The starting design is a 126-residue nanobody (VHH) that sits against a DUF4258 domain-containing protein from Cyanobacteriota, mainly through its CDR1 and CDR3 loops. All structures and binding outcomes described here are computed predictions, not measurements.

Target sequence: MKLSKILHSLVEKDAKIVAIPEFIIAGTYHDENHAQRRMQQRAINVNMIRVALAYGKYQFHSHARTWTLLDKCLKNTIYDSLIDDLRGLRIIAPIDKEEKCLFITTVYWDFKLAN

Starting design: QVQLVESGGGLVQAGGSLRLSCAVSGRTIRYYPVGWFRQAPGKEREFVAGISSDGRSTYVADSAKGRFTISRDNAKNSVYLQMDSLKPEDTALYYCAATSLPLSPDMADEYNWQYWGQGTQVTVSS

This is the structural model for those sequences.
Amino acid sequence: MKLSKILHSLVEKDAKIVAIPEFIIAGTYHDENHAQRRMQQRAINVNMIRVALAYGKYQFHSHARTWTLLDKCLKNTIYDSLIDDLRGLRIIAPIDKEEKCLFITTVYWDFKLAN
Amino acid sequence: QVQLVESGGGLVQAGGSLRLSCAVSGRTIRYYPVGWFRQAPGKEREFVAGISSDGRSTYVADSAKGRFTISRDNAKNSVYLQMDSLKPEDTALYYCAATSLPLSPDMADEYNWQYWGQGTQVTVSS
């Protein structure tokens, strides 16, 4: 069974995923031809982003919010068997004054992040 | 919340044409690539066509290439599927879907699509 289908079935049943706000990924509407971003976004599906927003280590900085999927974030969750597929996903969004919709500026894999 | 409502389905003879519409509410559609999927009875849902958020890139499944054209009108918050030279094999429930991910050839995977309409029936008689 492919990963996208497995993730879909898990996130559908996860109340923490249901609570995530709607999100928009910057650049999808005016930057489709960037090879670097296209390669990153091609490897990343929407349900991986949802898991990172719900379970990732959240950090608040002066100019941005970040979520990072660490192994310990996923251990002993319904995603435990998928740690190898999810570790290191990192999401960056600006500080949003209105918070009606999460505006994500960057999504990428940080391969330096340890188990 | 993004809400999608399809319309324009119906009964048509083989060789005929239909134009499906996807009306979007709740959010402006300009941020989202949009696609059309279809599901015939007893079959899995399959990708038909997709269009990038700015409308510059389109992808049409091989079974529909040359016959179906996808377009969008962001000012009207709508996406369209023009279906020409219809065949009985095109009979299916047609769904509109939207995603935050950029349009790519791998968009045939239905699990990469975040928002779905309820579908509009297209029936092509021989």
């Amino acid at each position: 069974m492919k990963l996208s289908k497995i993730l879909h079935s898990l996130v559908e049943k996860d109340a923490k995923i249901v609570a995530i706000p709607e999100f928009i990924i910057a650049g999808t509407y005016h930057d489709e031809n960037h090879a670097q971003r296209r390669m990153q976004q091609r490897a990343i599906n929407v349900n991986m982003i949802r898991v990172a927003l719900a379970y990732g280590k959240y950090q608040f900085h002066s100019h941005a919010r970040t979520w990072t999927l660490l192994d310990k974030c996923l251990k002993n969750t319904i995603y435990d068997s998928l740690i190898d597929d999810l570790r290191g996903l990192r999401i960056i969004a600006p500080i949003d004054k209105e918070e009606k919709c999460l505006f994500i500026t960057t999504v990428y894999w940080d391969f330096k992040l340890a188990n | 919340q993004v809400q999608l409502v399809e319309s324009g389905g119906g009964l048509v003879q083989a060789g005929g044409s239909l134009r499906l519409s996807c009306a979007v509410s709740g959010r402006t559609i300009r941020y989202y690539p949009v696609g059309w999927f279809r599901q015939a009875p007893g079959k899995e849902r399959e990708f038909v066509a997709g269009i990038s958020s700015d409308g510059r890139s389109t992808y049409v499944a091989d079974s529909a290439k040359g016959r179906f054209t996808i377009s969008r009108d962001n000012a009207k918050n709508s996406v369209y599927l023009q279906m020409d030279s219809l065949k009985p094999e095109d009979t299916a429930l047609y769904y509109c879907a939207a995603t935050s991910l950029p349009l790519s050839p791998d968009m045939a995977d239905e699990y990469n699509w975040q928002y779905w309409g309820q579908g509009t029936q297209v029936t092509v008689s021989s």

Residues are numbered sequentially along each chain, not by an antibody scheme, and belong to the binder unless marked as the target's. In CDR1, R27 forms a salt bridge with target E22, while Y31 and Y32 rest on target I24. In CDR3, S100 hydrogen-bonds to the backbone of target F23, in a strand, and L101 lies against target N45 and V46. Further along the loop, D109 pairs with target K2, and Y111 covers target S4, K5 and H8 on the N-terminal helix. Each candidate is compared with the working design, the best one so far.

With P33A, S100G and D106G in place, the binder is predicted to underperform the starting design. Positions 33 and 106 have no steady contact before or after. G100 makes a backbone hydrogen bond with target I25 but lacks serine's hydrogen bond and packing with target F23. Losing that side chain is a plausible cost, although the other swaps could alter loop shape.

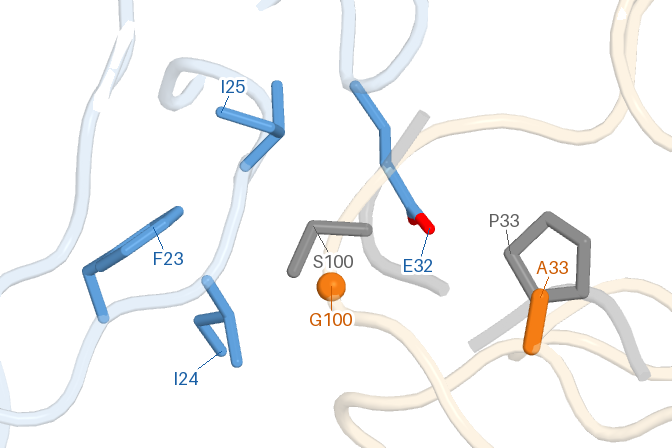
S100G and P33A near target F23, I24, I25 and E32, with old side chains gray, new ones orange and target residues blue. Only one of the repeated predictions is pictured each time, with dashes for its possible hydrogen bonds; a bond that most other predictions lack is treated as absent in the text.

With I29A, Y32R and A108P, the binder outperforms the starting design in the model. R32 keeps tyrosine's contact with target I24, and its long, charged side chain adds a salt bridge to target E22 and a hydrogen bond to the backbone of target F23. Positions 29 and 108 make no steady contact. Elsewhere, T28 gains packing with target C101 and S100 a backbone bond with target I25, while V2, Y31 and S53 give up contacts. No single swap can be credited, and all three enter the working design.

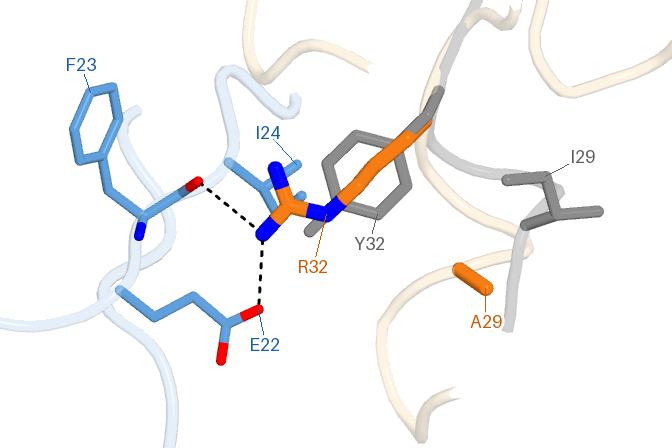
Y32R and I29A, with target E22, F23 and I24.

The prediction for P102S with Y111N is far worse. In the working design, P102 rests against target I25 and Y29, and Y111 lies along the target's N-terminal helix. The candidate cannot be placed on the target with confidence, so its contacts are unknown. Replacing both rings with small polar groups probably removes too much packing surface.

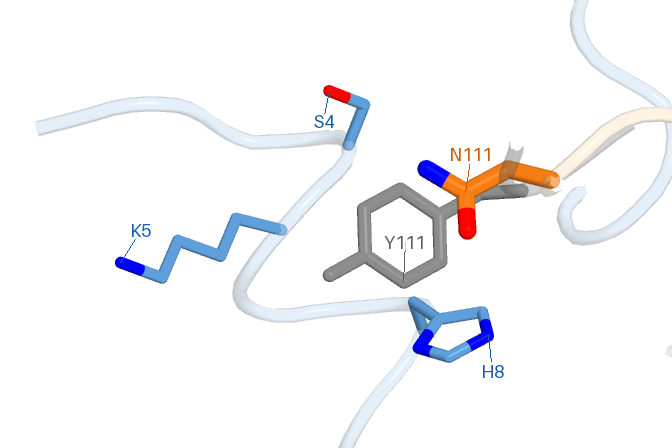
Y111N beside target S4, K5 and H8.

With S100Y, Y111F and Y115F, the binder is expected to fall far short of the working design. No reliable binding position emerges. The phenylalanine swaps each remove only a hydroxyl, and Y115 merely grazes target E22 beforehand. S100Y puts a large ring where serine fits closely against target F23 and I25. Crowding there is a reasonable suspicion, though a role for the Y111 hydroxyl cannot be excluded.

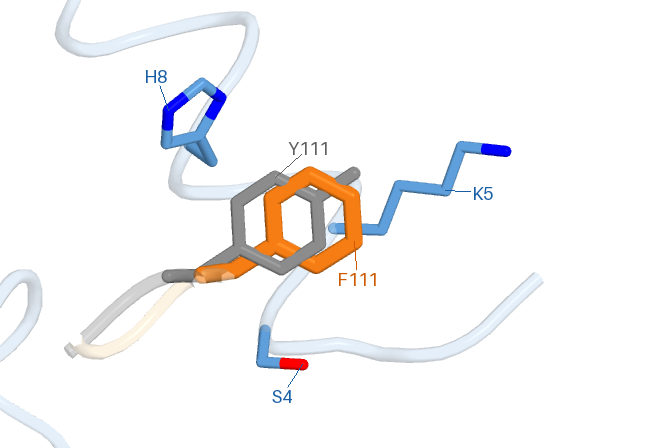
Y111F beside target S4, K5 and H8.

With L101M alone, the modelled binder outperforms the working design. Leucine touches target N45 and V46, and methionine keeps both while also reaching target Y29 and I49. Its longer, unbranched side chain seems to fit further into this largely hydrophobic patch. The gain comes even though R32 loses its hydrogen bond to target F23, and M101 is carried forward.

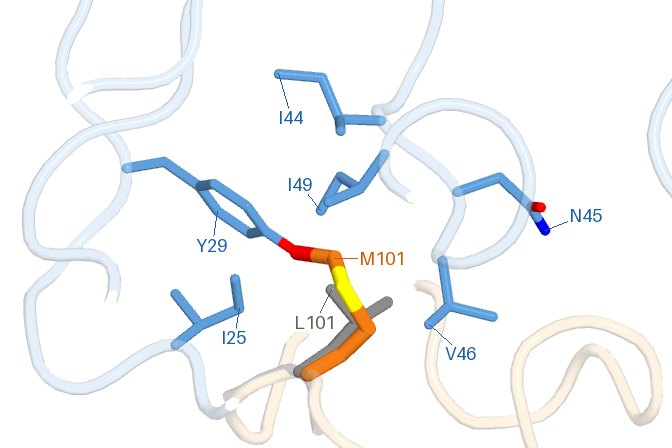
L101M among target I25, Y29, I44, N45, V46 and I49.

For W113R, the computed result is much worse. W113 only brushes target V46, yet the arginine variant has no dependable placement. Direct contacts do not explain so large an effect. The tryptophan may support the shape of CDR3 in a way that a flexible, charged residue cannot.

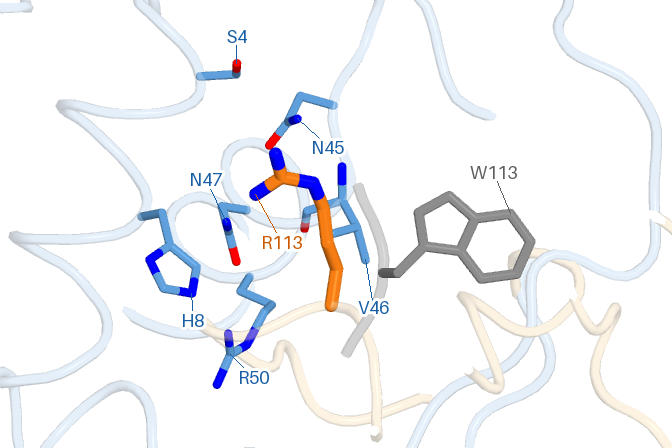
W113R, with the variant laid onto the earlier design's pose, near target S4, H8, N45, V46, N47 and R50.

With P102Y, D109S and Q114E, the binder is predicted to trail the working design. Y102 trades proline's contacts with target I25 and Y29 for target G27 and H34, hydrogen-bonding to the latter. E114 stays on target V46 and adds a salt bridge to target R50. However, S109 loses aspartate's salt bridge to target K2 and hydrogen bond to target S4, and M101 leaves target N45. The new polar contacts apparently do not repay these losses.

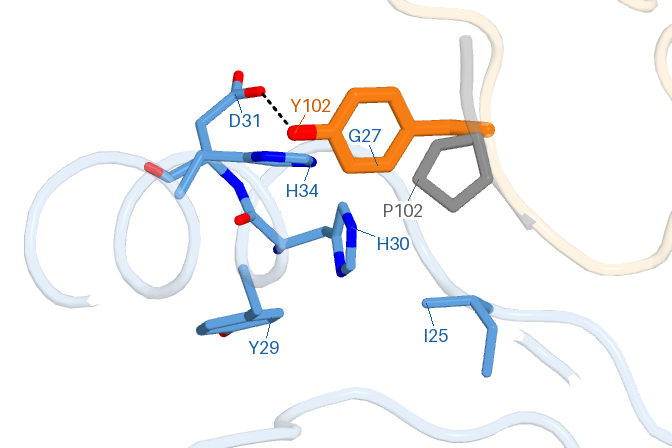
P102Y with target I25, G27, Y29, H30, D31 and H34.

With the reversions A29I and M101L, the binder underperforms the working design in the model. Position 29 still has no steady contact, while leucine retains target N45 and V46 but no longer reaches target Y29 and I49. This agrees with the earlier gain from methionine, although A29I may also contribute.

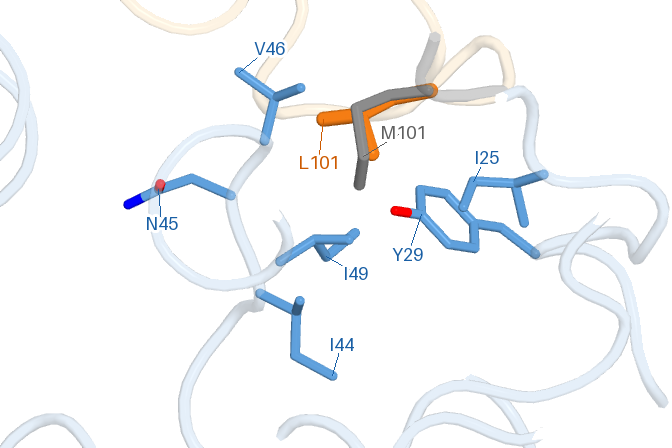
M101L among target I25, Y29, I44, N45, V46 and I49.

Taken together, T28I and Y111N are predicted to be far worse. I28 keeps target C101 and adds target I24, but lacks the hydroxyl with which threonine can bond to target E22. N111 touches the same helix residues as tyrosine and keeps the backbone hydrogen bond to target N47, yet neighboring N112 loses its bond to the backbone of target V46. Both the lost hydrogen bonds and a smaller surface against the helix could matter.

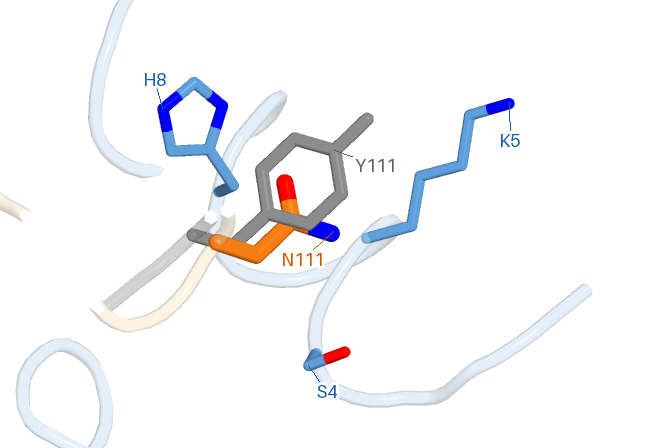
Y111N against target S4, K5 and H8.

With Y31F, S100G and D109N, the binder is expected to do less well than the working design. F31 preserves the packing with target I24 and F103. G100 keeps the backbone bond to target I25 but again loses target F23. N109 still hydrogen-bonds to target S4 but, being neutral, forms no salt bridge with target K2. The losses at 100 and 109 are the likelier causes.

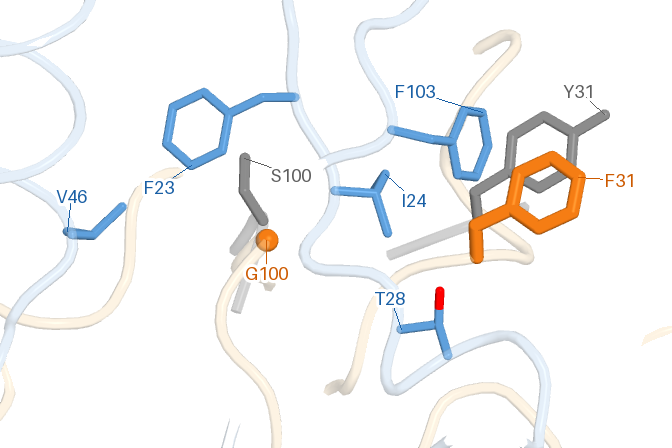
S100G and Y31F with target F23, I24, T28, V46 and F103.

With Y111E and N112R, the modelled binder falls far below the working design. Beforehand, Y111 covers the target helix, and N112 lies against target N45 while bonding to the backbone of target V46. Afterwards, the model finds no convincing arrangement. Glutamate might seem a partner for target K5, but this stretch appears to depend on close fit, which the charged replacements may disrupt.

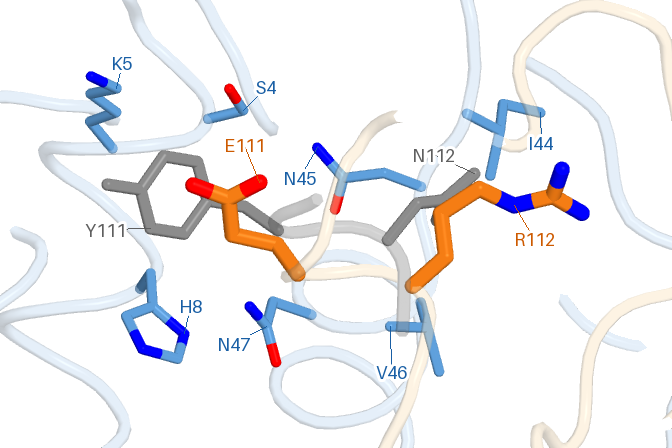
Y111E and N112R with target S4, K5, H8 and I44 through N47.

The predicted effect of R27Y, Y111G and N112D is a large decline. Y27 remains against target K100 but loses the salt bridge to target E22. G111 only skims target H8, V46 and N47, and D112 keeps just a faint contact with target N45 and V46. Unlike asparagine, aspartate has no side-chain donor for a backbone carbonyl. D109 also loses its salt bridge to target K2, suggesting that this whole part of CDR3 loosens.

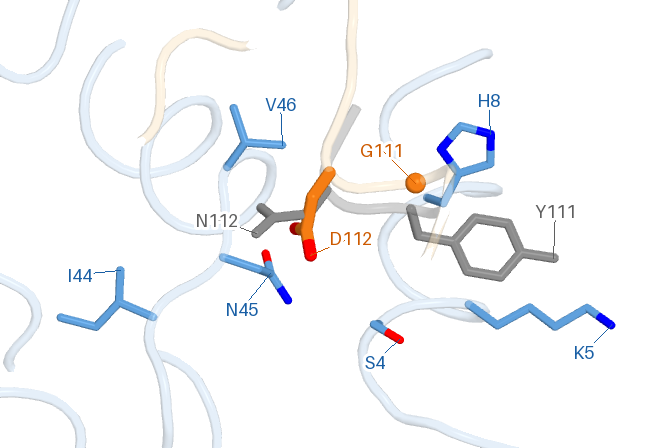
Y111G and N112D with target S4, K5, H8, I44, N45 and V46.

With Y111H alone, the binder is predicted to underperform the working design. Histidine retains the packing with target S4, K5 and H8 and the backbone bond to target N47, so the contacts do not account for the decline. Its smaller, more polar ring may cover the helix less well. Because it is the only swap, the preference for tyrosine can be assigned to this position.

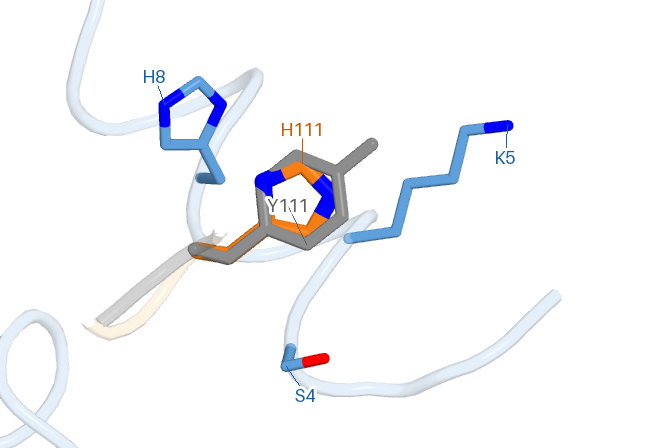
Y111H beside target S4, K5 and H8.

With T28S and D109S, the binder ranks below the working design in the model. S28 reproduces threonine's hydrogen bond to target E22 and its contact with target C101. S109, in contrast, loses hold of both target K2 and S4. The missing aspartate is the more likely cause, in line with the earlier candidates that remove its charge.

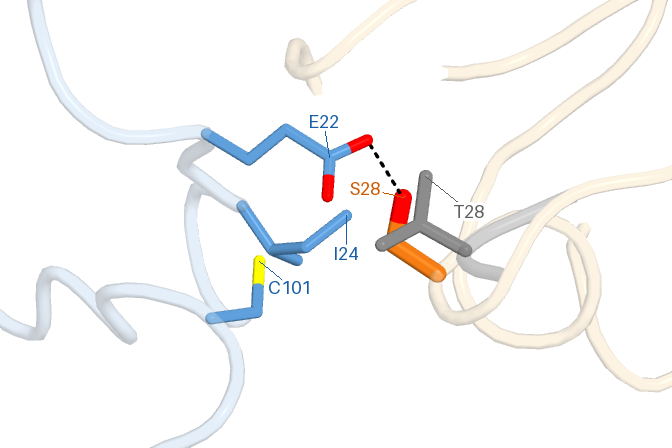
T28S with target E22, I24 and C101.

For S100Q with D109Y, the prediction is far worse. The candidate has no trustworthy pose from which to read contacts. Glutamine may be too long for serine's place against target F23 and I25, and tyrosine cannot replace aspartate's charge pairing with target K2. Either swap, or both, could be responsible.

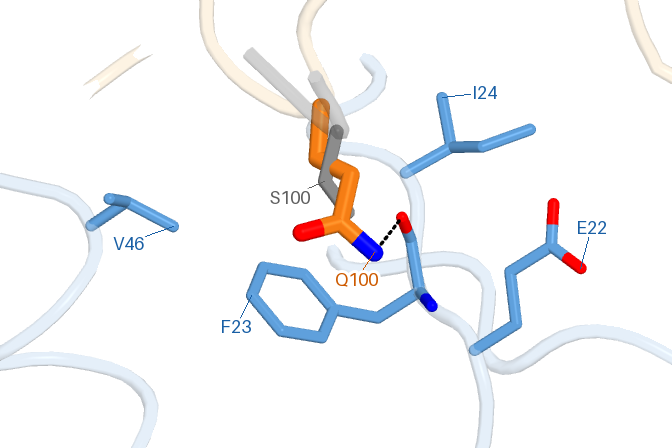
S100Q near target E22, F23, I24 and V46.

With T28L and S100V, the binder is expected to lag far behind the working design. L28 touches target I24 and C101 but loses the hydrogen bond to target E22. V100 still touches target F23, but its hydrogen bonds to the strand are gone. Y31 also leaves target F103, R32 leaves target I24, and Y111 loses its bond to target N47. Exchanging these hydroxyl residues for branched hydrophobic ones seems to unsettle the wider interface.

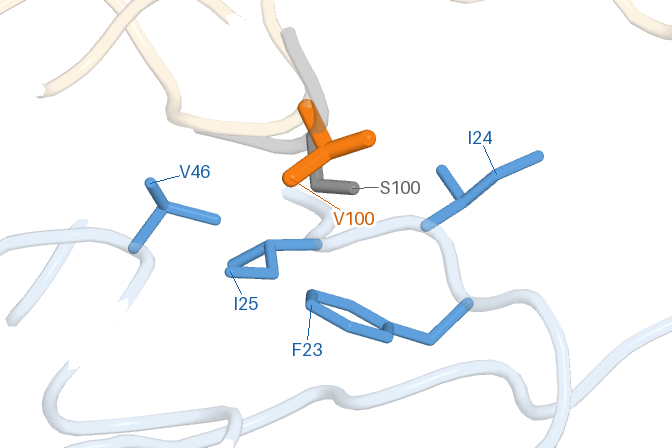
S100V near target F23, I24, I25 and V46.

With R27W and Y115S, the modelled binder roughly matches the working design. W27 gives up the salt bridge to target E22 but spreads from target K100 onto target C101 and F103, so added packing may offset the lost charge pair. S115 loses only a marginal contact with target E22. Neither swap is carried forward.

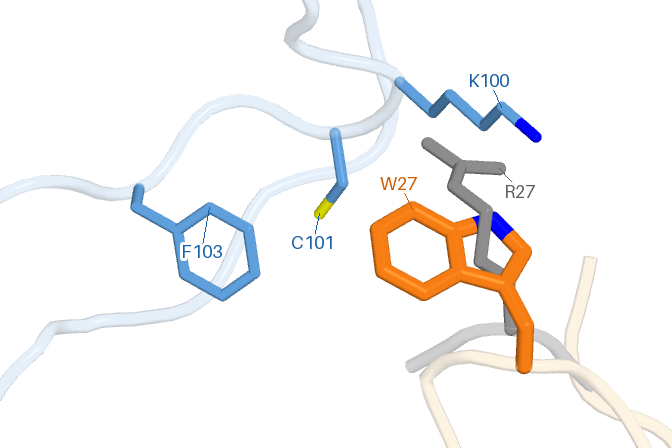
R27W, with the old binder laid onto the new pose, beside target K100, C101 and F103.

In a word, the prediction for R32Y with P108A is better. In the working design, R32 no longer has its earlier polar contacts and only rests on target I24. Tyrosine keeps that contact, lies against target E22 and hydrogen-bonds to it, a combination that suits a ring carrying a hydroxyl. Position 108 has no steady contact either way, though removing proline could affect the loop. Both reversions are kept.

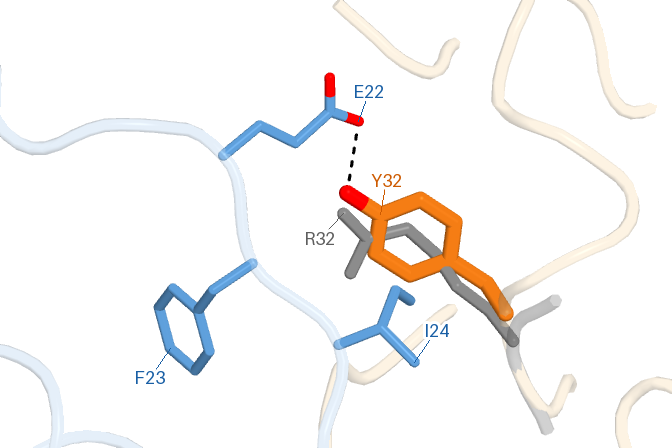
R32Y with target E22, F23 and I24.

This last candidate is the best design overall: QVQLVESGGGLVQAGGSLRLSCAVSGRTARYYPVGWFRQAPGKEREFVAGISSDGRSTYVADSAKGRFTISRDNAKNSVYLQMDSLKPEDTALYYCAATSMPLSPDMADEYNWQYWGQGTQVTVSS

It is predicted to bind far better than the starting design, with a confidently modelled interface, yet differs from it only by I29A and L101M. The methionine's benefit is seen in isolation. A29 is never tested alone and has no steady target contact, so any contribution is presumably indirect, perhaps through the shape of CDR1.

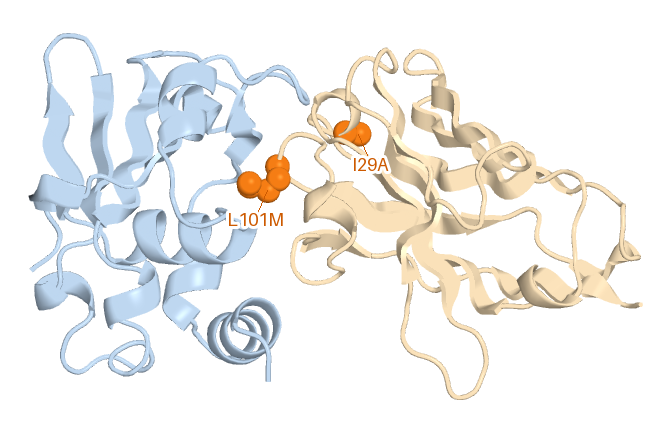
The whole final complex, with the target pale blue, the binder pale orange and the side chains that differ from the start, A29 and M101, as orange spheres.

For this target, the predictions favor an interface carried by CDR3. Position 101 suits a long, flexible hydrophobic residue, with methionine finally lying against target I44, V46 and I49. Position 111 suits tyrosine across target S4, K5 and H8, and position 113 suits tryptophan despite its slight contact. Evidence from combined swaps also supports a small hydrogen-bonding serine at 100 against the target strand, proline at 102 on target I25, aspartate at 109 for target K2 and S4, and asparagine at 112 for the backbone of target V46. In CDR1, the predictions favor a hydroxyl at 28 and tyrosine at 32 to engage target E22, with an aromatic ring at 31 on target I24, while 27 appears to accept arginine or tryptophan. They argue against removing or enlarging the side chain at 100, neutralizing 109, shrinking or charging 111, and placing arginine at 113.